The surface this nanobody covers is mostly helical, with leucine and aromatic side chains lying beside an asparagine and several acidic residues. It belongs to an ArnR1-like winged helix-turn-helix domain-containing protein from Archaeoglobaceae.

Target sequence: MEKVKMYKSVTHYGSFKILCILANQPARFTEIMFKSELSPSVLNKLLKDLMSLDILAKDGNNKYYLTKKGERILELLLQLYDSI

Starting nanobody: EVQLVESGGGLVQPGRSLTLSCAASGFTLGNRVMGWYRQAPGKQRELVALIVLSLTKYADSVKGRFTISRDNAKNSIYLQMNSLRPEDTALYYCAKLERTGPSPFDVDPDYWGQGTQVTVSS

Co-folded model of the target and the binder:
Amino acid sequence: MEKVKMYKSVTHYGSFKILCILANQPARFTEIMFKSELSPSVLNKLLKDLMSLDILAKDGNNKYYLTKKGERILELLLQLYDSI
Amino acid sequence: EVQLVESGGGLVQPGRSLTLSCAASGFTLGNRVMGWYRQAPGKQRELVALIVLSLTKYADSVKGRFTISRDNAKNSIYLQMNSLRPEDTALYYCAKLERTGPSPFDVDPDYWGQGTQVTVSS
């Protein structure tokens, strides 16, 4: 997988929104869409990329949730957010 | 159901320290945003501190003196209060917050504890 392309997906503001939402609790696609204000196509693309990187996963109830790796990535993104 | 139980309040002299605890039950803290609020007599409840993962936000009046922390193993959050002042006298509430937007601190209180009283007086 092209690391530059995946880095762009991870650092996308839409990904930051998704990770912040899932930090609170696991959520289904429609809840993430409404709270993030992302289009379905952008959301689907970012979720796909984040899952392929094991940053988030989906449970048996179609709820997305942060993995341990996802928690570490969000921590880094929050540190960046706080530095601006 | 969801319960938040605060403890650690008391009567202390100015300049002393206290540590407040909040034990959560009915949900797992995880990475969710949590917070401490306080209400002084005759005043509205005000934000003291928020935490999401390791990112924290404080009211200006407590910056540098108070520290919020989280212990997921104990399903608890804490508020370390140093250099206490008479104006810190209030009923301190633990809050479970729900996300209202995509930014880290776009949140509103969802559930409250019953509060723990902190009185700072000489």
């Amino acid at each position: 997988m092209e690391k530059v392309k995946m880095y762009k997906s991870v650092t996308h503001y839409g990904s930051f929104k998704i990770l912040c939402i899932l930090a609170n609790q696991p959520a289904r696609f429609t809840e993430i869409m409404f709270k993030s204000e992302l289009s379905p196509s952008v959301l689907n693309k970012l979720l796909k990329d984040l899952m392929s990187l094991d940053i988030l996963a989906k449970d048996g109830n179609n709820k997305y949730y942060l993995t341990k790796k996802g928690e570490r990535i969000l921590e880094l993104l929050l540190q960046l957010y706080d530095s601006i | 159901e969801v319960q938040l139980v605060e403890s650690g309040g008391g009567l202390v002299q100015p300049g002393r320290s206290l540590t407040l605890s909040c034990a959560a039950s009915g949900f797992t803290l995880g990475n969710r945003v949590m917070g401490w609020y306080r209400q002084a007599p005759g005043k509205q409840r005000e934000l003291v501190a928020l935490i999401v993962l390791s990112l924290t936000k404080y009211a200006d009046s407590v910056k540098g003196r108070f520290t919020i922390s989280r212990d997921n193993a104990k399903n608890s959050i804490y508020l370390q209060m140093n250099s206490l002042r008479p104006e810190d006298t209030a009923l301190y509430y633990c809050a479970k917050l729900e996300r209202t937007g995509p930014s880290p601190f776009d949140v509103d209180p969802d559930y409250w504890g019953q509060g723990t009283q902190v009185t700072v007086s000489s």

Residues are numbered sequentially along each chain, not by an antibody scheme. All three binding loops take part at the start: CDR1 meets target Ala23, Asn24 and Glu71, CDR2 lies along target Leu74 to Asp82, and CDR3 reaches target residues including Phe16, Cys20 and Tyr81. All structures and changes in binding here are predictions, not measurements. Each mutant is built on and compared with the baseline, the best design so far.

## R32L and L97I

Swapping R32L in CDR1 and L97I in CDR3 leaves predicted binding unchanged. Both original residues hydrogen-bond to target Asn24. Leu32 still rests against it and Ile97 only grazes it, while binder Lys57 gains a salt bridge to target Asp82 that may offset the lost bonds.

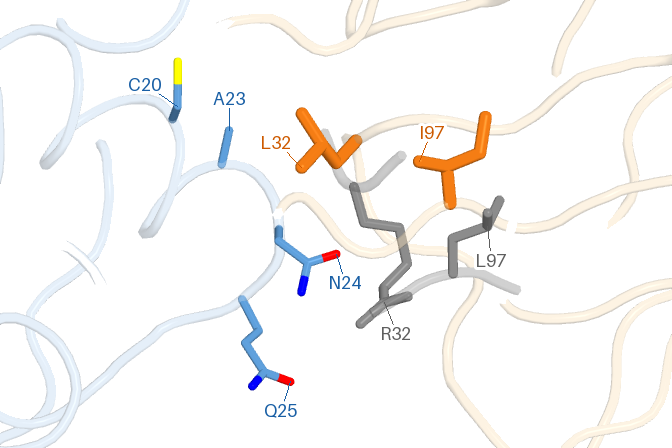
R32L and L97I near target Cys20, Ala23, Asn24 and Gln25, with old side chains gray, new ones orange and target residues blue. In every panel, a dashed line is a polar contact in that particular model; the text goes by what most predictions agree on, which may be fewer bonds.

## L97Y

The L97Y mutant ranks level with the baseline. The backbone hydrogen bond from binder position 97 to target Asn24 disappears, and the tyrosine finds little to touch. The salt bridge from binder Lys57 appears again.

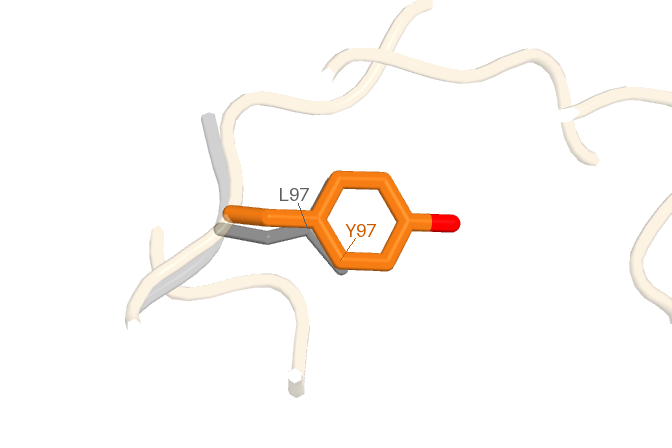
L97Y, with no target residue close enough to draw.

## R32E

R32E is predicted to impair binding. Arginine hydrogen-bonds to the backbone of target Asn24, whereas glutamate cannot donate such a bond and brings negative charge toward a partly acidic surface. The charge may matter more, since leucine is tolerated here, but the mutant cannot be placed reliably enough to tell.

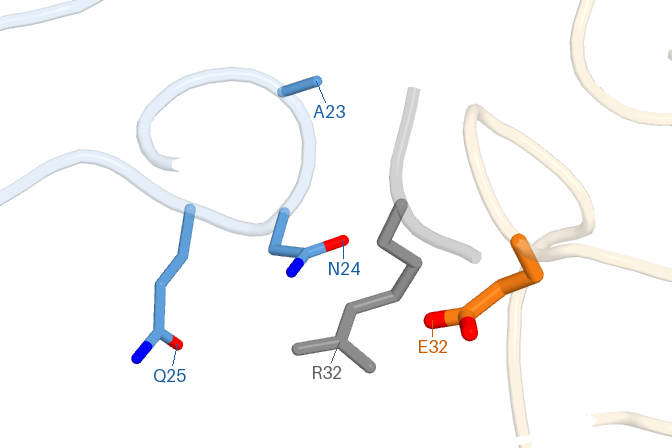
R32E beside target Ala23, Asn24 and Gln25.

## L97K

With L97K, the predicted effect is neutral. Lysine loses the bond to target Asn24 and makes no lasting contact of its own. Three quite different replacements are now tolerated, which suggests that the side chain at binder position 97 contributes little.

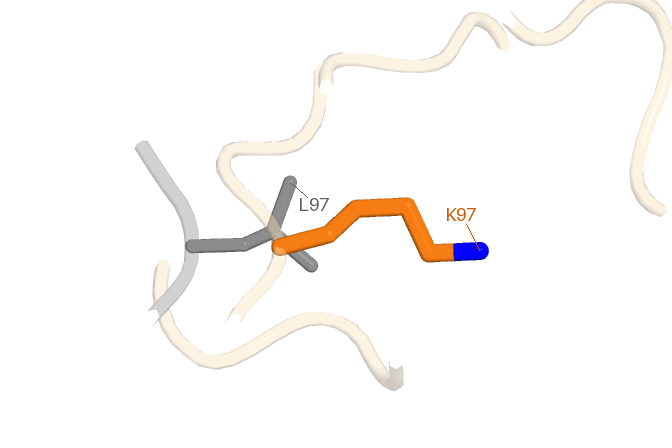
L97K, with no target residue within drawing distance.

## N31Y and L53F

Together, N31Y in CDR1 and L53F in CDR2 leave the ranking about the same. Tyr31 gives up a hydrogen bond to target Glu71 but reaches target Leu66, and Phe53 loses touch with target Leu74. The binder shifts, exchanging hydrogen bonds elsewhere, so the larger rings seem to rearrange the interface without net benefit.

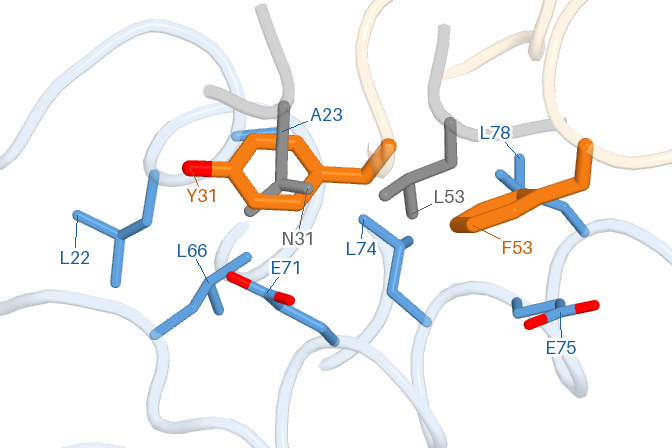
N31Y and L53F among target Ala23, Leu66, Glu71, Leu74, Glu75 and Leu78.

## L55K and R99L

Predicted binding is unchanged by L55K in CDR2 with R99L in CDR3. Lys55 keeps contact with target Leu78 and adds a salt bridge to target Asp82. Leu99 stays against target Cys20 and Ile21 but cannot make arginine's hydrogen bond to the Cys20 backbone. Gain and loss may cancel.

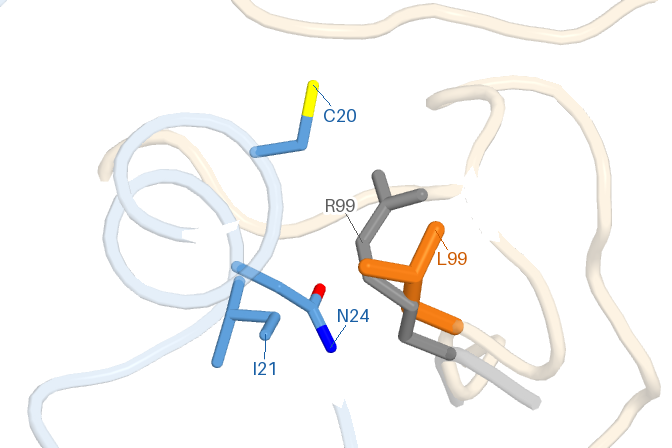
R99L next to target Cys20, Ile21 and Asn24.

## R32I and S54R

The mutant carrying R32I and the CDR2 swap S54R ranks worse. The old side chains hydrogen-bond to the target's Asn24 backbone and Glu75, respectively. No dependable bound arrangement emerges for the new pair, and neither swap can be blamed alone.

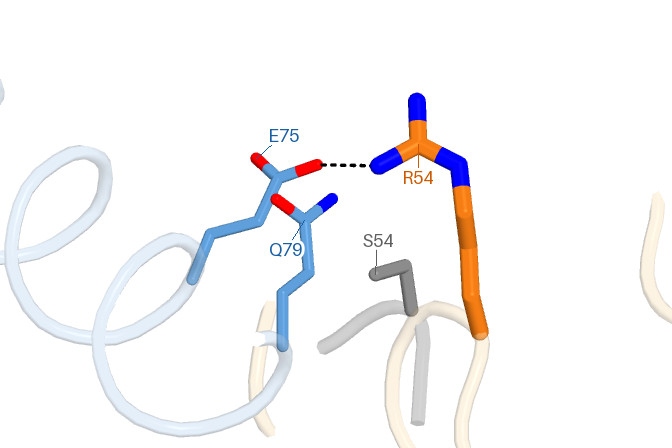
S54R near target Glu75 and Gln79.

## N31Y and S54Y

Combining N31Y with S54Y has a negative predicted effect. Bulky rings replace two small hydrogen-bonding partners of target Glu71 and Glu75, and the binder's placement becomes uncertain. Because Tyr31 is tolerated in an earlier pairing, suspicion falls on Tyr54.

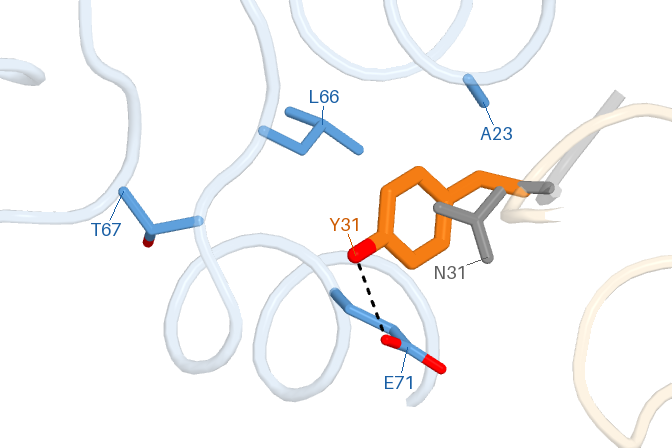
N31Y beside target Ala23, Leu66, Thr67 and Glu71.

## S54E

On its own, S54E reduces predicted binding. Serine's hydroxyl bonds to target Glu75, and glutamate would set one negative charge beside another. Repulsion and crowding are both plausible, though the new contacts cannot be trusted.

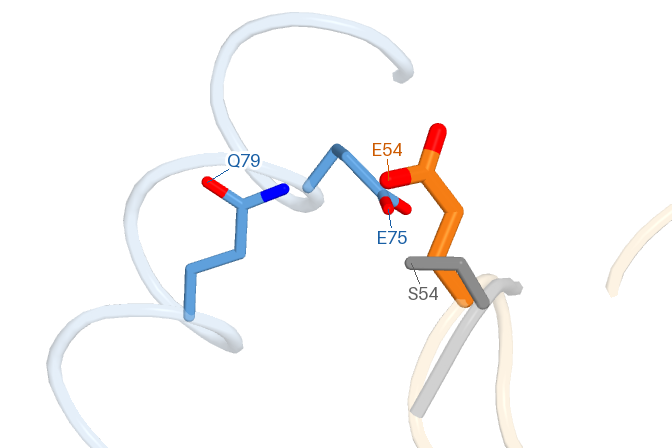
S54E laid onto the earlier design's pose, near target Glu75 and Gln79.

## S54Q

S54Q ranks worse than the baseline, which is still the starting design. Glutamine is uncharged and could in principle bond to target Glu75, yet the mutant has no reliable placement. Charge alone therefore seems an incomplete explanation, and serine's short reach probably matters.

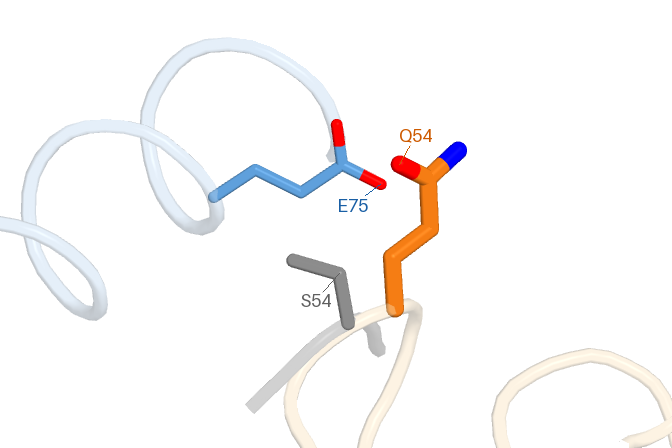
S54Q beside target Glu75.

## R99I and S103D

Two CDR3 swaps, R99I and S103D, are predicted to improve binding, and both enter the baseline. Ile99 stays against target Cys20, trading arginine's bond there for a backbone hydrogen bond to target Asn24. Asp103 settles against target Tyr81, which serine only brushes. Binder Lys57, Glu98 and Phe105 also engage target Asp82, Asn24 and Tyr81, respectively. The loop may sit better as a whole, but the credit cannot be divided.

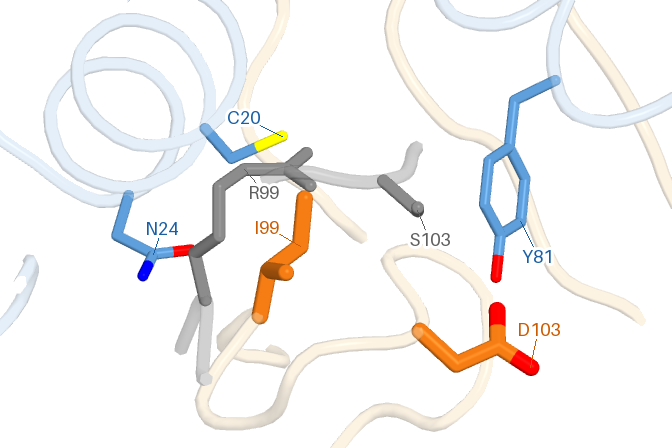
R99I and S103D near target Cys20, Asn24 and Tyr81, with the old binder laid onto the new pose.

## V33P

The predicted effect of V33P in CDR1 is positive, and the swap is carried forward. Valine skims target Asn24, and proline only skims Asn24 and Ala23, so contacts do not explain the gain. Proline restricts the backbone and might steady the loop.

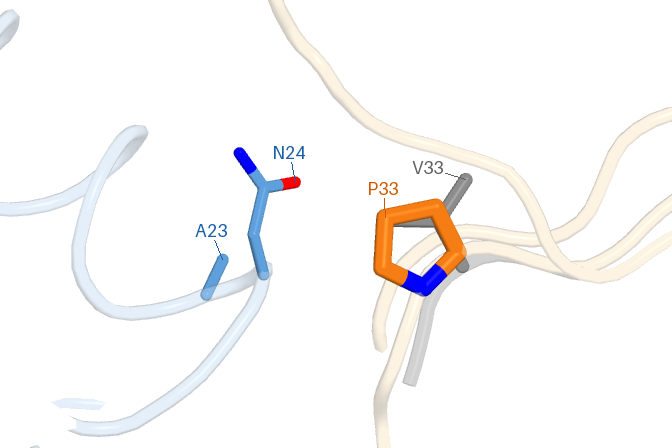
V33P next to target Ala23 and Asn24.

## S54R and L97F

Predicted binding is reduced when S54R accompanies L97F. Arg54 forms a salt bridge with target Glu75, but serine's side-chain and backbone hydrogen bonds to it are lost. Phe97, like the leucine in this baseline, hardly reaches target Asn24. Even a complementary charge appears not to replace serine's close fit.

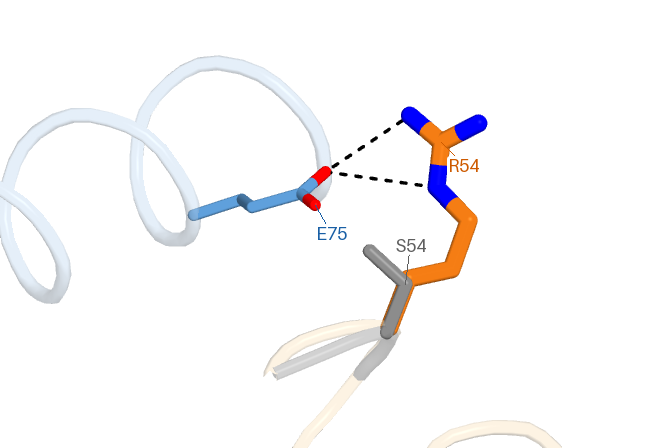
S54R beside target Glu75.

## I99L

The I99L mutant ranks worse. Both isomers touch target Cys20 and make the backbone hydrogen bond to target Asn24, so the contacts offer no explanation. Isoleucine branches closer to the backbone, which may better suit the local shape.

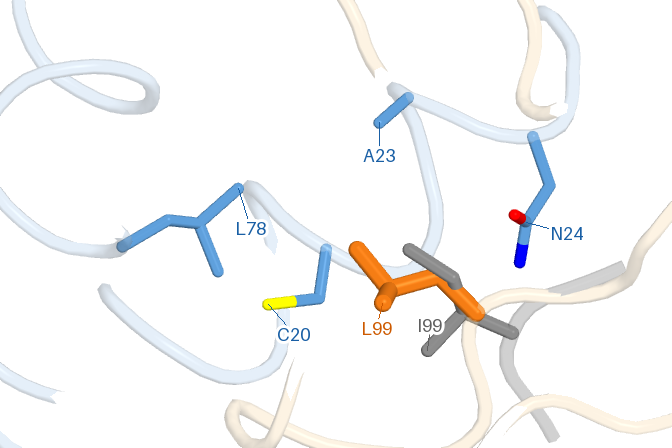
I99L among target Cys20, Ala23, Asn24 and Leu78.

## V52I and L55Y

With V52I and L55Y in CDR2, predicted binding is improved, and this mutant becomes the baseline. The slightly larger Ile52 rests on target Leu78, which valine scarcely reaches. Tyr55 keeps leucine's contacts with target Leu78 and Gln79 and adds a hydrogen bond to target Asp82, its ring and hydroxyl suiting a patch that is part greasy, part acidic. Elsewhere, binder Pro102 gains a backbone bond to target Tyr13, while binder Asn31 loses some contact with target Glu71.

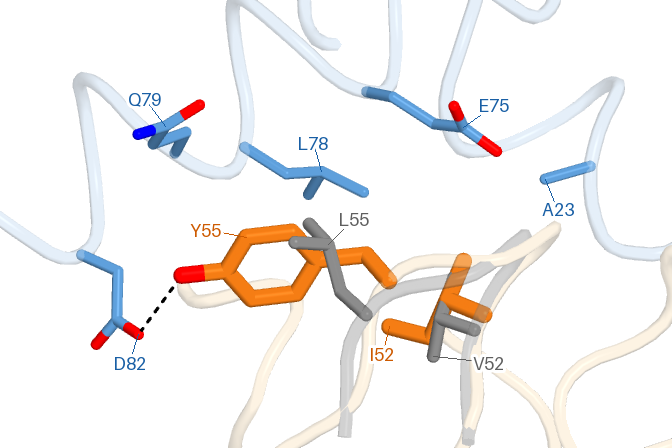
V52I and L55Y near target Glu75, Leu78, Gln79 and Asp82.

## L53N and E98Y

Pairing L53N in CDR2 with E98Y in CDR3 is predicted to impair binding. Asn53 bonds to the backbone of target Glu71 but loses leucine's contact with target Glu75, and binder Ser54 loses a hydrogen bond to that same glutamate. Tyr98 replaces a salt bridge to target Lys35 with a hydrogen bond. Either swap could be responsible.

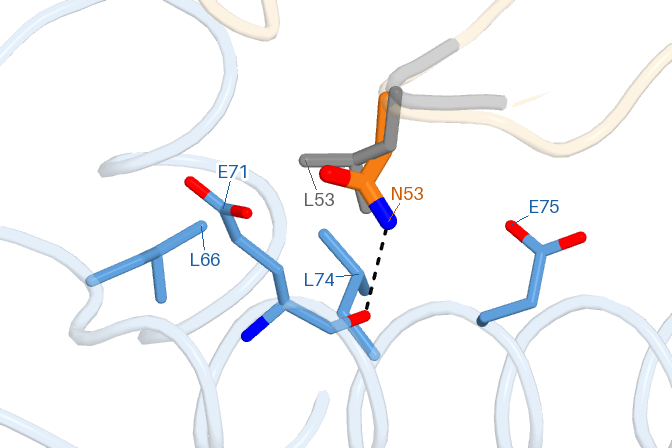
L53N among target Leu66, Glu71, Leu74 and Glu75.

## Y55L

The reversal Y55L, with Ile52 left in place, ranks worse. Leucine retains only target Gln79, losing target Leu78 and the hydrogen bond to target Asp82. The bond from binder Pro102 to target Tyr13 goes too. This isolates a predicted contribution from Tyr55, while that of Ile52 remains unknown.

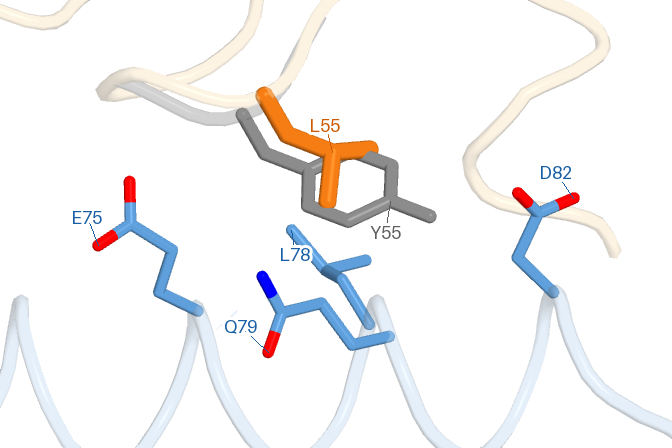
Y55L near target Glu75, Leu78, Gln79 and Asp82.

## D103F

D103F in CDR3 has a strongly negative predicted effect. Aspartate lies against target Tyr81, whereas phenylalanine finds no stable partner, and the adjacent binder Pro102 loses its bond to target Tyr13. A small polar residue may support a loop shape that a large hydrophobic ring disturbs.

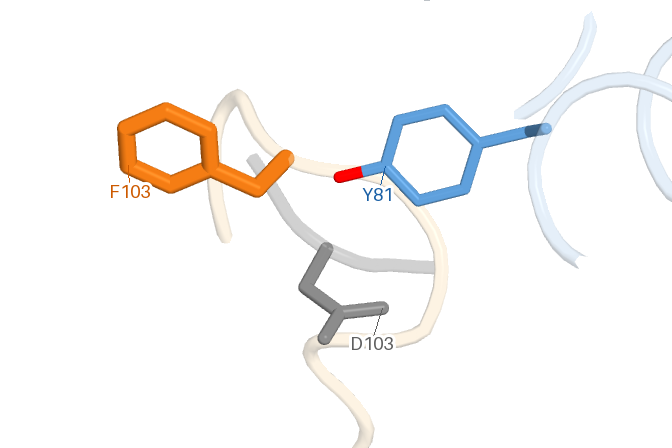
D103F beside target Tyr81.

## The resulting design

The best design carries V33P, V52I, L55Y, R99I and S103D. It ranks far better than the start, and its interface is predicted with confidence.

Final sequence: EVQLVESGGGLVQPGRSLTLSCAASGFTLGNRPMGWYRQAPGKQRELVALIILSYTKYADSVKGRFTISRDNAKNSIYLQMNSLRPEDTALYYCAKLEITGPDPFDVDPDYWGQGTQVTVSS

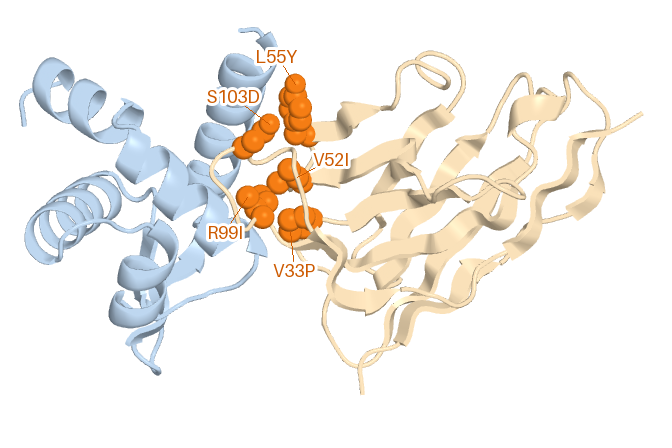
The whole final complex, with the target pale blue, the binder pale orange and side chains that differ from the start as orange spheres.

The predictions favor a binder that covers the target's Phe16, Leu78 and Tyr81 with nonpolar side chains and pairs with the polar groups around them. Binder Ile52, Pro104 and Phe105 supply that cover. Along CDR2, the favored pattern is a hydrophobic Leu53 against target Leu74, a small Ser54 bonded to target Glu75, and an aromatic Tyr55 and positive Lys57 meeting target Asp82.

In CDR3, the predictions favor acidic Glu98 opposite target Lys35, isoleucine over leucine at position 99 against target Cys20, and a small polar Asp103 beside target Tyr81. In CDR1, Asn31 and Arg32 provide hydrogen bonds that appear replaceable, and proline is preferred to valine at 33. Binder position 97 is permissive. The changes to avoid, on these predictions, are larger residues at 54, glutamate at 32, the pairing of Asn53 with Tyr98 and, above all, phenylalanine at 103.